# Building an Antibody Interface on a Pyrin Domain

An arginine on a surface loop gives this target its most distinctive feature: a positive charge beside helices rich in acidic residues. The target is pyrin domain-containing protein 1-like from *Latimeria chalumnae*, and the binder is an antibody Fv. Every structure and outcome described here was computed by a structure prediction model, and none has been tested in the laboratory.

Target: MDKPIKHILYNILSELTGSEPKTFKWMLQDLKVKDGYRNILKGELEEADKCDLTDLLISYYPGGYAAEVMKNVLDVINKKDLAAKLNEEVQRGVNTSSTAT

Starting binder, heavy then light chain: VH: EVQLQQSGPELVKPGASVKMSCKASGYNFTDFELHWNKQSHGKSLEWIGYINPLYGDTGYNHKFKGKATLTVDKSSSTAYMDVRTLTSEDSAVYYCGRVLLRAIAYWGQGTTLTVSS VL: DVLMTQTPLSLPVSLGDQASISCRSSQTVLDSGGINYLEWYLQKPGQSPKLLIYKASNRFSGVPDRFSGSGSGTDFTLKISRVEAEDLGVYYCFQDLHSPYTFGGGTKLEIK

Predicted complex (target, then binder):
């Protein structure tokens, strides 16, 4: 059974430790996003827990874009192993969604 | 406490323009998105658009493109809405609102615009 | 544009009754991440709207627990378990997933 994108994003965020969640939020607010999307402002991110942050990412970046946004922030904060893991989890969901009833 | 204080009522003639204001207090003005909504007398609300007060980015309801223009003045913590080429159809109460978790959570008291010849 | 249809248009009640208000959207407001972007507002006479429920079922700060939201996708319900005088006014649903964001036509909760 494929994991929902919400669970994939939440699980990746849960691997951030120490000051990394704060750094992630700080970089996210200034990330260059595709035309037609907008940045999430500091006030919304500052008080967000991991559930809120997952919901905000999906809400502001619909149409499957939230994973790419997370990957881009992870790359910028030098969490490239997590960025690769995220990409694999998203790709696995696409490639293995075939047999559930 | 979050407060949005809007400018007073306006009585204007058709064809004119009006600029109304929304002064924010109780929070850091550039930290949250602002939205504007229109309520014609006895009717439901219409969403006009949003503004990012940090960078001035806007998004508009297509019905209001060219009709309404959203701006901010960071130094005074004030958002503005210009409504141009006024007709009687623009007579309404206009609200500014601030988001929390992307929902419009805090509303100003409204500015009543009356367009009459 | 997403059409939001509320029923009933007017809901007369006695104080203490349960009230139930329906909102139906012409497109799903459930995003690909599993979130319903549906709010409920109350507008009392002469006042601005006040947020009651966000994301279909979450009560906003200070909203009494007699208010509850439910539903998903295209069909949503606001329930008031015991109507009080302060609950009277017009209730609006609002979707904020698809631009332009759109309100329902309103449901007036009034005393019989």

Residues are numbered sequentially along each chain; H: and L: mark the binder's heavy and light chains, and residues without a prefix belong to the target. In the starting model, H:Glu33 formed a salt bridge with Arg38, H:Arg102 lay against Ser59 and Tyr60, and L:Lys55 paired with Asp55. This design was the first reference.

## L:glycine 33 to leucine

L:Gly33, in CDR-L1, only grazed Ile5, Lys6 and Ile58. The edit gave it a bulky nonpolar side chain. Predicted binding was far weaker, and the reference stayed as it was. The model found no placement it could trust, so there were no new contacts to explain the loss.

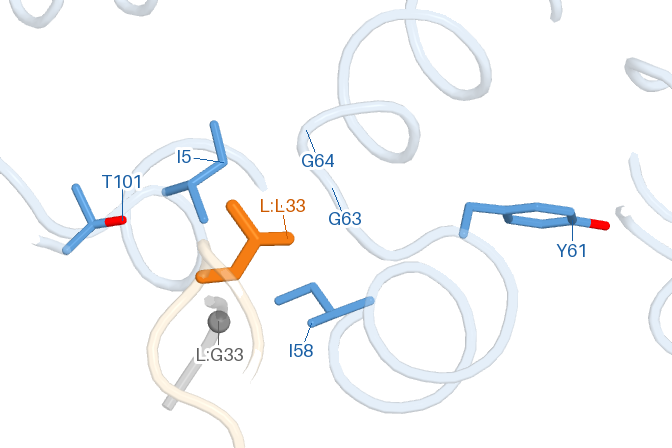
L:glycine 33 to leucine, old residue gray and new one orange, with target residues including Ile5, Ile58 and Tyr61 in blue. Throughout, dashed lines are the polar contacts of just the one model drawn; the description keeps to bonds found in a majority of the models.

## H:leucine 54 to lysine

H:Leu54, in CDR-H2, had no lasting contact with the target. With lysine there, the mutant scored above the reference in the predictions and replaced it. H:Lys54 formed a salt bridge with Asp30, a pairing of opposite charges that probably helped. Elsewhere, H:Glu33 gained a hydrogen bond to Tyr60, and the backbone of L:Gly33 gained one to Lys6.

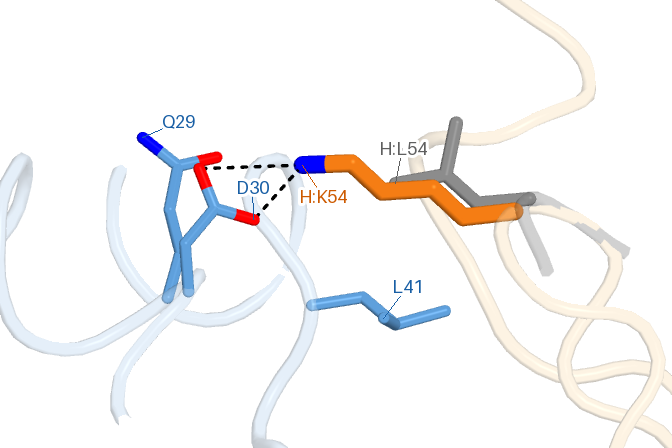
H:leucine 54 to lysine, with the target's Gln29, Asp30 and Leu41.

## H:aspartate 31 to glutamine, H:glutamate 33 to tryptophan, L:aspartate 31 to tryptophan, L:tyrosine 101 to glutamate

In CDR-H1, H:Asp31 lay against Lys42 and Gly43, near the like charge of Glu46, while H:Glu33 held Arg38 and Tyr60. L:Asp31 in CDR-L1 and L:Tyr101 in CDR-L3 made only slight contact. The four edits together were expected to hurt badly, and the reference was kept. H:Trp33 covered Arg38, Asn39, Leu41 and Tyr60, and L:Glu101 formed a salt bridge with Arg38. The binder had shifted, however, and H:Phe32, H:Val99 and H:Leu100 lost contacts with Glu44 or Glu47. The contacts do not show which change mattered most.

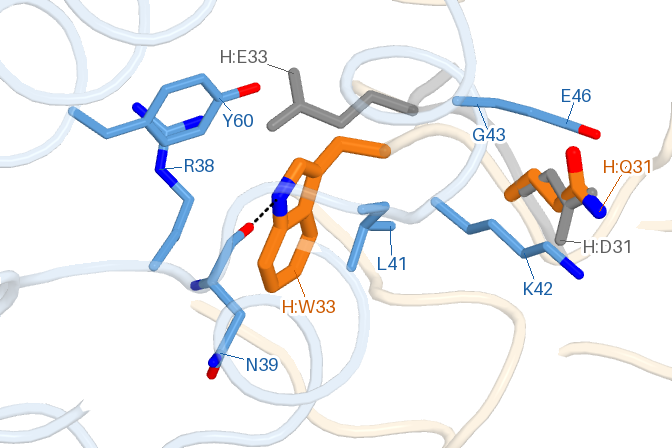
H:aspartate 31 to glutamine and H:glutamate 33 to tryptophan, with target residues including Arg38, Lys42 and Tyr60.

## H:lysine 54 to leucine, H:valine 99 to threonine, L:aspartate 31 to asparagine, L:aspartate 96 to serine

H:Lys54 paired with Asp30, and H:Val99, in CDR-H3, rested on Glu44. L:Asp31 brushed Ile58 and Ser59; L:Asp96, in CDR-L3, had no steady contact. This mutant scored far below the reference, which was retained. H:Leu54 again touched nothing steadily, although H:Thr99 gained a hydrogen bond to Glu44 and L:Lys55 a salt bridge with Asp52. Losing the lysine's charge pairing may have contributed, but the edits were not separated.

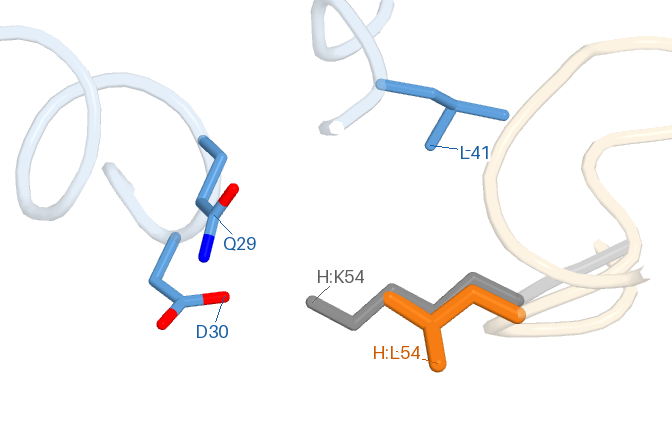
H:lysine 54 to leucine, with the target's Gln29, Asp30 and Leu41.

## L:glycine 33 to leucine, alongside H:Lys54

The CDR-L1 edit was now tried on the reference carrying H:Lys54, where the backbone of L:Gly33 hydrogen-bonded to Lys6. The mutant was expected to be a far weaker binder and was set aside. Its placement could not be trusted. Leucine's extra bulk may not have suited this arrangement of the chains.

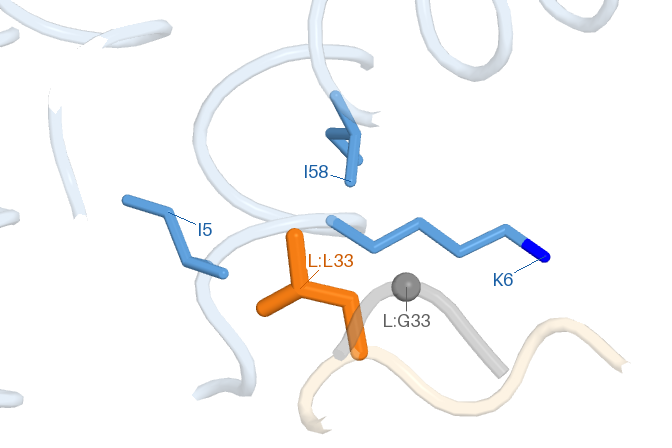
L:glycine 33 to leucine in the H:Lys54 reference, with the target's Ile5, Lys6 and Ile58.

## H:asparagine 28 to threonine, H:glutamate 33 to leucine, L:glycine 33 to leucine, L:isoleucine 35 to valine

In CDR-H1, H:Asn28 had no steady contact and H:Glu33 held Arg38 and Tyr60. In CDR-L1, L:Gly33 bonded to Lys6 through its backbone and L:Ile35 rested on Asp55. Predicted binding was stronger, and all four edits were carried forward. The binder moved: L:Leu33 now nestled among Lys6, His7, Tyr10, Cys51 and Thr54, L:Val35 met Cys51, and H:Leu33 met Leu41. H:Asp57 took over the salt bridge with Arg38, while H:Tyr55 touched that arginine and hydrogen-bonded to the backbone of Asn39. The added nonpolar contact plausibly helped, though the credit belongs to the set.

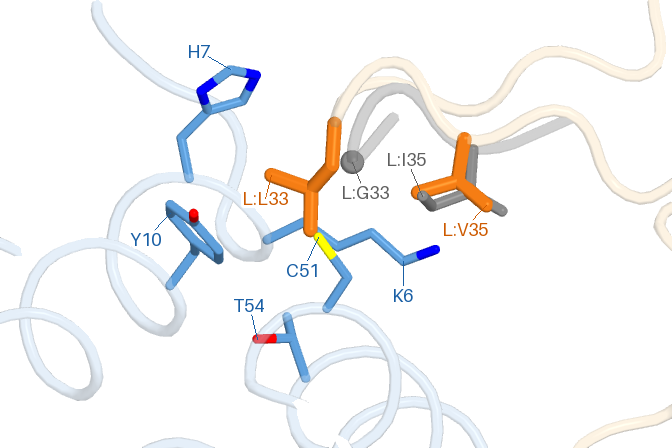
L:glycine 33 to leucine and L:isoleucine 35 to valine, the old binder laid onto the new pose, with the target's Lys6, His7, Tyr10, Cys51 and Thr54.

## H:tyrosine 55 to threonine, H:aspartate 57 to tryptophan, H:arginine 102 to histidine, L:leucine 33 to isoleucine

In CDR-H2, H:Tyr55 and H:Asp57 both engaged Arg38. H:Arg102, in CDR-H3, now paired with Asp55, and L:Leu33 filled its place beside Tyr10 and Cys51. Together the edits were expected to hurt greatly, so the reference stood. No reliable pose emerged. Tryptophan cannot supply the negative charge that aspartate offered Arg38, which is one likely cost among several.

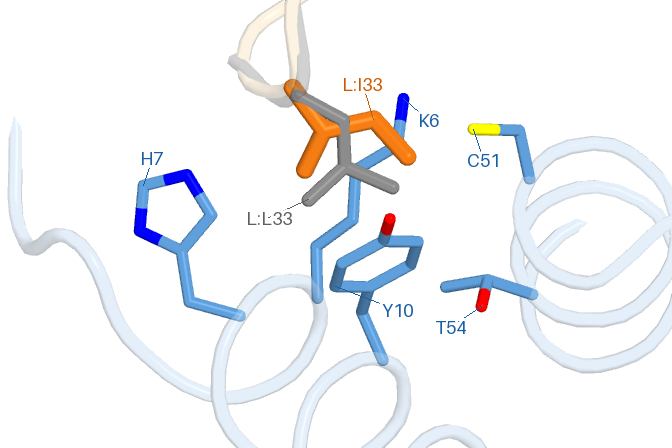
L:leucine 33 to isoleucine, with the target's Lys6, His7, Tyr10, Cys51 and Thr54.

## H:valine 99 to serine, L:leucine 30 to glutamine, L:serine 32 to aspartate, L:aspartate 96 to serine

In this reference, H:Val99, L:Leu30 (CDR-L1) and L:Asp96 had no steady target contacts. L:Ser32, in CDR-L1, hydrogen-bonded to His7 through its backbone. The mutant scored above the reference in the predictions and became the new one, with all four edits kept. L:Asp32 preserved that backbone bond and also lay against Lys6, where its negative charge probably suited the lysine. L:Lys55 gained a salt bridge with Asp49. The other three edited positions still lacked steady contact, and their share of the gain is unknown.

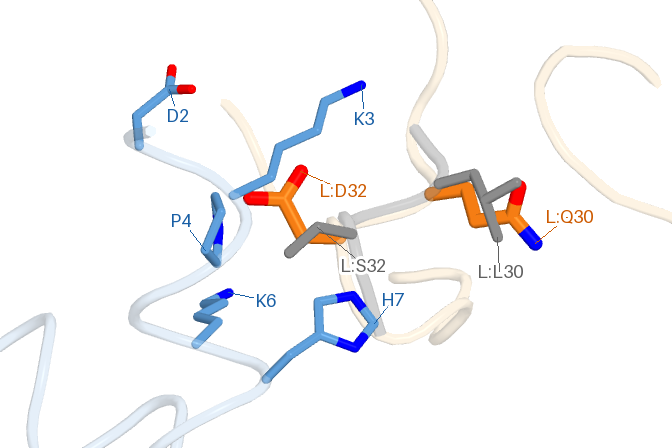
L:serine 32 to aspartate and L:leucine 30 to glutamine, with target residues including Lys3, Lys6 and His7.

## H:lysine 54 to glycine, H:leucine 101 to isoleucine, L:aspartate 31 to asparagine, L:leucine 33 to glycine

H:Lys54 now lay on Leu41, and H:Leu101, in CDR-H3, spanned Glu44, Glu47, Ala48 and Asp52. L:Asp31 formed a salt bridge with Lys6 despite nearby Asp55, and L:Leu33 kept its nonpolar contacts. Predicted binding fell far below the reference, which was unchanged. The model offered no dependable pose. Glycine's lack of a side chain at two contact positions may have been part of the problem.

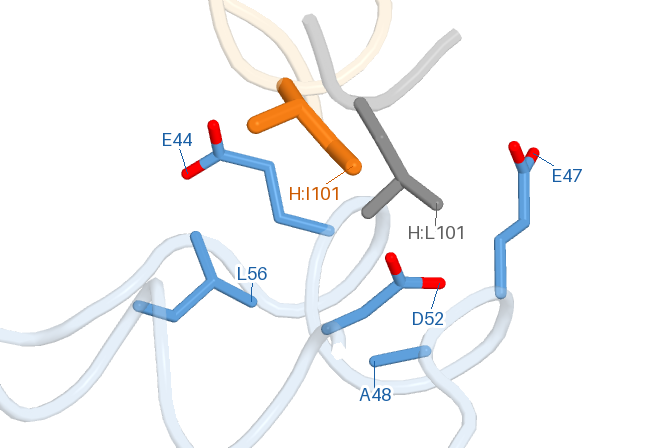
H:leucine 101 to isoleucine, with the target's Glu44, Glu47, Ala48, Asp52 and Leu56.

## H:leucine 33 to isoleucine, H:tyrosine 55 to glutamine, L:valine 35 to threonine, L:tyrosine 37 to leucine

H:Leu33 rested on Leu41, H:Tyr55 engaged Arg38 and the backbone of Asn39, L:Val35 met Cys51, and L:Tyr37, in CDR-L1, just reached Asp55. The combination was expected to be a much weaker binder and was dropped. H:Ile33 and H:Gln55 kept their contacts with Leu41 and Arg38, but the bond to Asn39 vanished. L:Thr35 only skimmed Cys51, L:Leu37 lost steady contact, and the L:Asp31 salt bridge with Lys6 disappeared. Threonine's greater polarity may have suited Cys51 less well than valine.

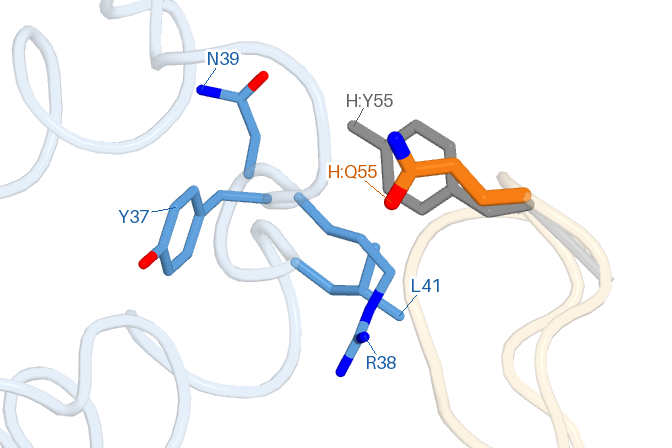
H:tyrosine 55 to glutamine, with the target's Tyr37, Arg38, Asn39 and Leu41.

## H:leucine 33 to glutamate, H:leucine 101 to threonine, L:aspartate 32 to methionine, L:leucine 33 to tyrosine

The first edit restored the starting residue at H:33, where leucine had been touching Leu41. H:Leu101 still covered its acidic patch, L:Asp32 lay by Lys6, and L:Leu33 sat against Tyr10 and Cys51. This mutant scored far below the reference in the predictions and was not adopted. Its pose was too uncertain to read. Methionine's missing negative charge beside Lys6 is one plausible cost.

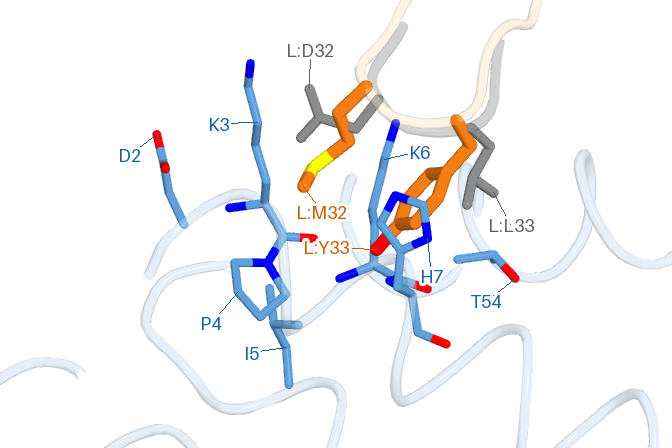
L:leucine 33 to tyrosine and L:aspartate 32 to methionine, the mutant laid onto the earlier pose, with target residues including Lys6, His7 and Thr54.

## H:tyrosine 55 to glycine, H:leucine 101 to valine, H:arginine 102 to threonine, L:leucine 33 to valine

All four old residues were contact makers: H:Tyr55 at Arg38 and Asn39, H:Leu101 at Glu44 through Asp52, H:Arg102 in its salt bridge with Asp55, and L:Leu33 by Tyr10. Changing them together was expected to hurt severely, and the reference survived. Again the placement was unreliable. Uncharged threonine could not replace arginine's pairing with Asp55, a probable contributor.

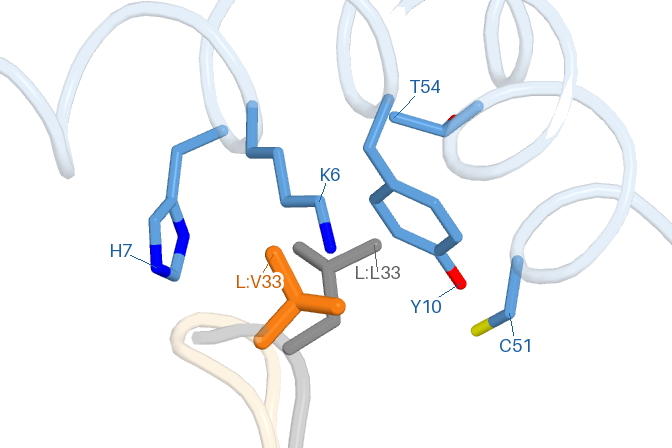
L:leucine 33 to valine, the mutant laid onto the earlier pose, with the target's Lys6, His7, Tyr10, Cys51 and Thr54.

## H:aspartate 31 to glutamate, L:aspartate 32 to proline, L:valine 35 to alanine, L:tyrosine 37 to aspartate

H:Asp31 touched Lys42 and shared a backbone-to-backbone hydrogen bond with Gly43. L:Asp32 served Lys6 and His7, L:Val35 met Cys51, and L:Tyr37 grazed Asp55. Predicted binding was far weaker, leaving the reference in place. H:Glu31 kept both contacts, but L:Pro32 and L:Ala35 made only light ones, and the H:Arg102 salt bridge was lost. L:Asp37 came close to Asp52, where two negative charges would be expected to repel.

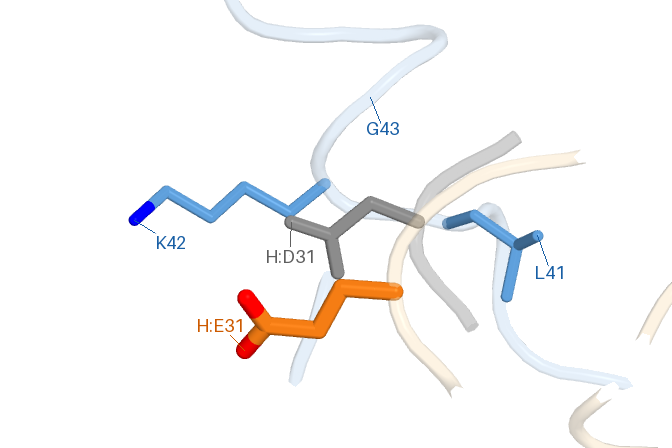
H:aspartate 31 to glutamate, with the target's Leu41, Lys42 and Gly43.

## H:aspartate 31 to phenylalanine, H:leucine 100 to valine, L:aspartate 32 to serine, L:leucine 33 to glycine

H:Asp31 held Lys42 and Gly43, H:Leu100, in CDR-H3, lay on Glu47, and the two light-chain residues covered Lys6, His7 and the nonpolar patch beyond. The mutant was expected to be a far weaker binder, and the reference remained. H:Phe31 preserved the old contacts, yet H:Val100, L:Ser32 and L:Gly33 made only fleeting ones. L:Tyr37 gained a hydrogen bond to Asp55, while H:Arg102 lost its salt bridge there. Removing leucine's side chain at L:33 likely cost nonpolar contact.

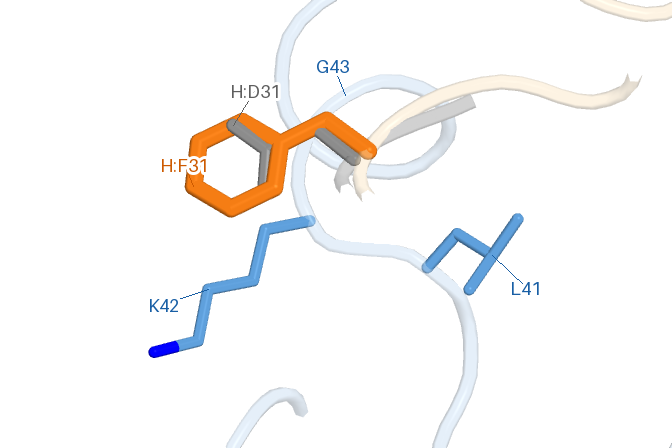
H:aspartate 31 to phenylalanine, with the target's Leu41, Lys42 and Gly43.

## H:aspartate 31 to glutamate, H:phenylalanine 32 to tyrosine, H:arginine 102 to phenylalanine, L:leucine 33 to tryptophan

H:Asp31 kept its place at Lys42 and Gly43, H:Phe32, in CDR-H1, lay on Gly43, H:Arg102 paired with Asp55, and L:Leu33 filled its usual site. This mutant scored far below the reference in the predictions and was rejected. Several contacts had nevertheless grown: L:Trp33 kept all of leucine's and added a hydrogen bond to Asp55, and H:Tyr32 bonded to Glu46. But H:Phe102 found no steady partner, and H:Leu101 left Glu47 and Asp52. Loss of arginine's charge opposite Asp55 may have outweighed the gains.

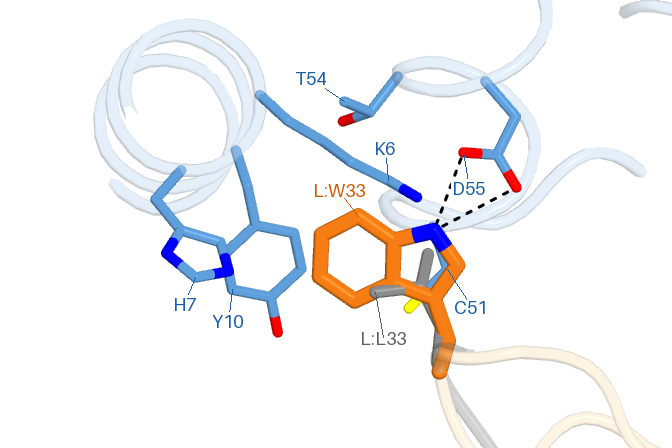
L:leucine 33 to tryptophan, the old binder laid onto the new pose, with target residues including Lys6, Tyr10, Cys51 and Asp55.

## The best design

The last reference, completed by the edits that introduced L:Asp32, was the best overall. Its predicted binding was far stronger than the starting design's.

Best binder, heavy then light chain: VH: EVQLQQSGPELVKPGASVKMSCKASGYTFTDFLLHWNKQSHGKSLEWIGYINPKYGDTGYNHKFKGKATLTVDKSSSTAYMDVRTLTSEDSAVYYCGRSLLRAIAYWGQGTTLTVSS VL: DVLMTQTPLSLPVSLGDQASISCRSSQTVQDDLGVNYLEWYLQKPGQSPKLLIYKASNRFSGVPDRFSGSGSGTDFTLKISRVEAEDLGVYYCFQSLHSPYTFGGGTKLEIK

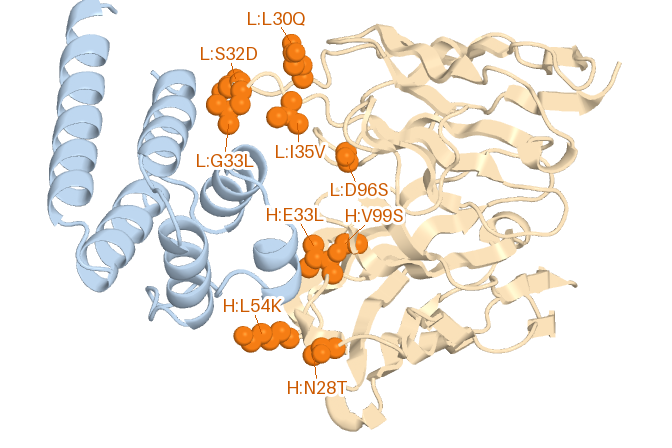
The whole complex, target pale blue and binder pale orange, with side chains that differ from the start as orange spheres.

## What this target wants from a binder

The predictions favor matching charge around a nonpolar center. At that center, L:33 favors leucine against Tyr10, Cys51 and Thr54, but only in the right setting: leucine alone failed twice, then succeeded alongside three other edits. Valine at L:35 and leucine at H:33 belonged to that same success. Later replacements at all three positions fared far worse, always in combinations.

Around the center, the acidic surface favors H:Arg102 opposite Asp55 and L:Lys55 near Asp49 and Asp52. The basic residues favor acids: H:Asp57 at Arg38, and L:Asp31 and L:Asp32 at Lys6. H:Tyr55 adds contact at Arg38 and Asn39, and H:Leu101 spans Glu44 to Asp52. Lysine at H:54 has the clearest support, since that edit helped alone.

The predictions advise against removing these charges, placing an acid near Asp52, or trimming the contact-making side chains. They also caution against counting contacts: tryptophan at L:33 gained some, yet its mutant fared far worse. Because most edits came in groups, their separate effects remain uncertain.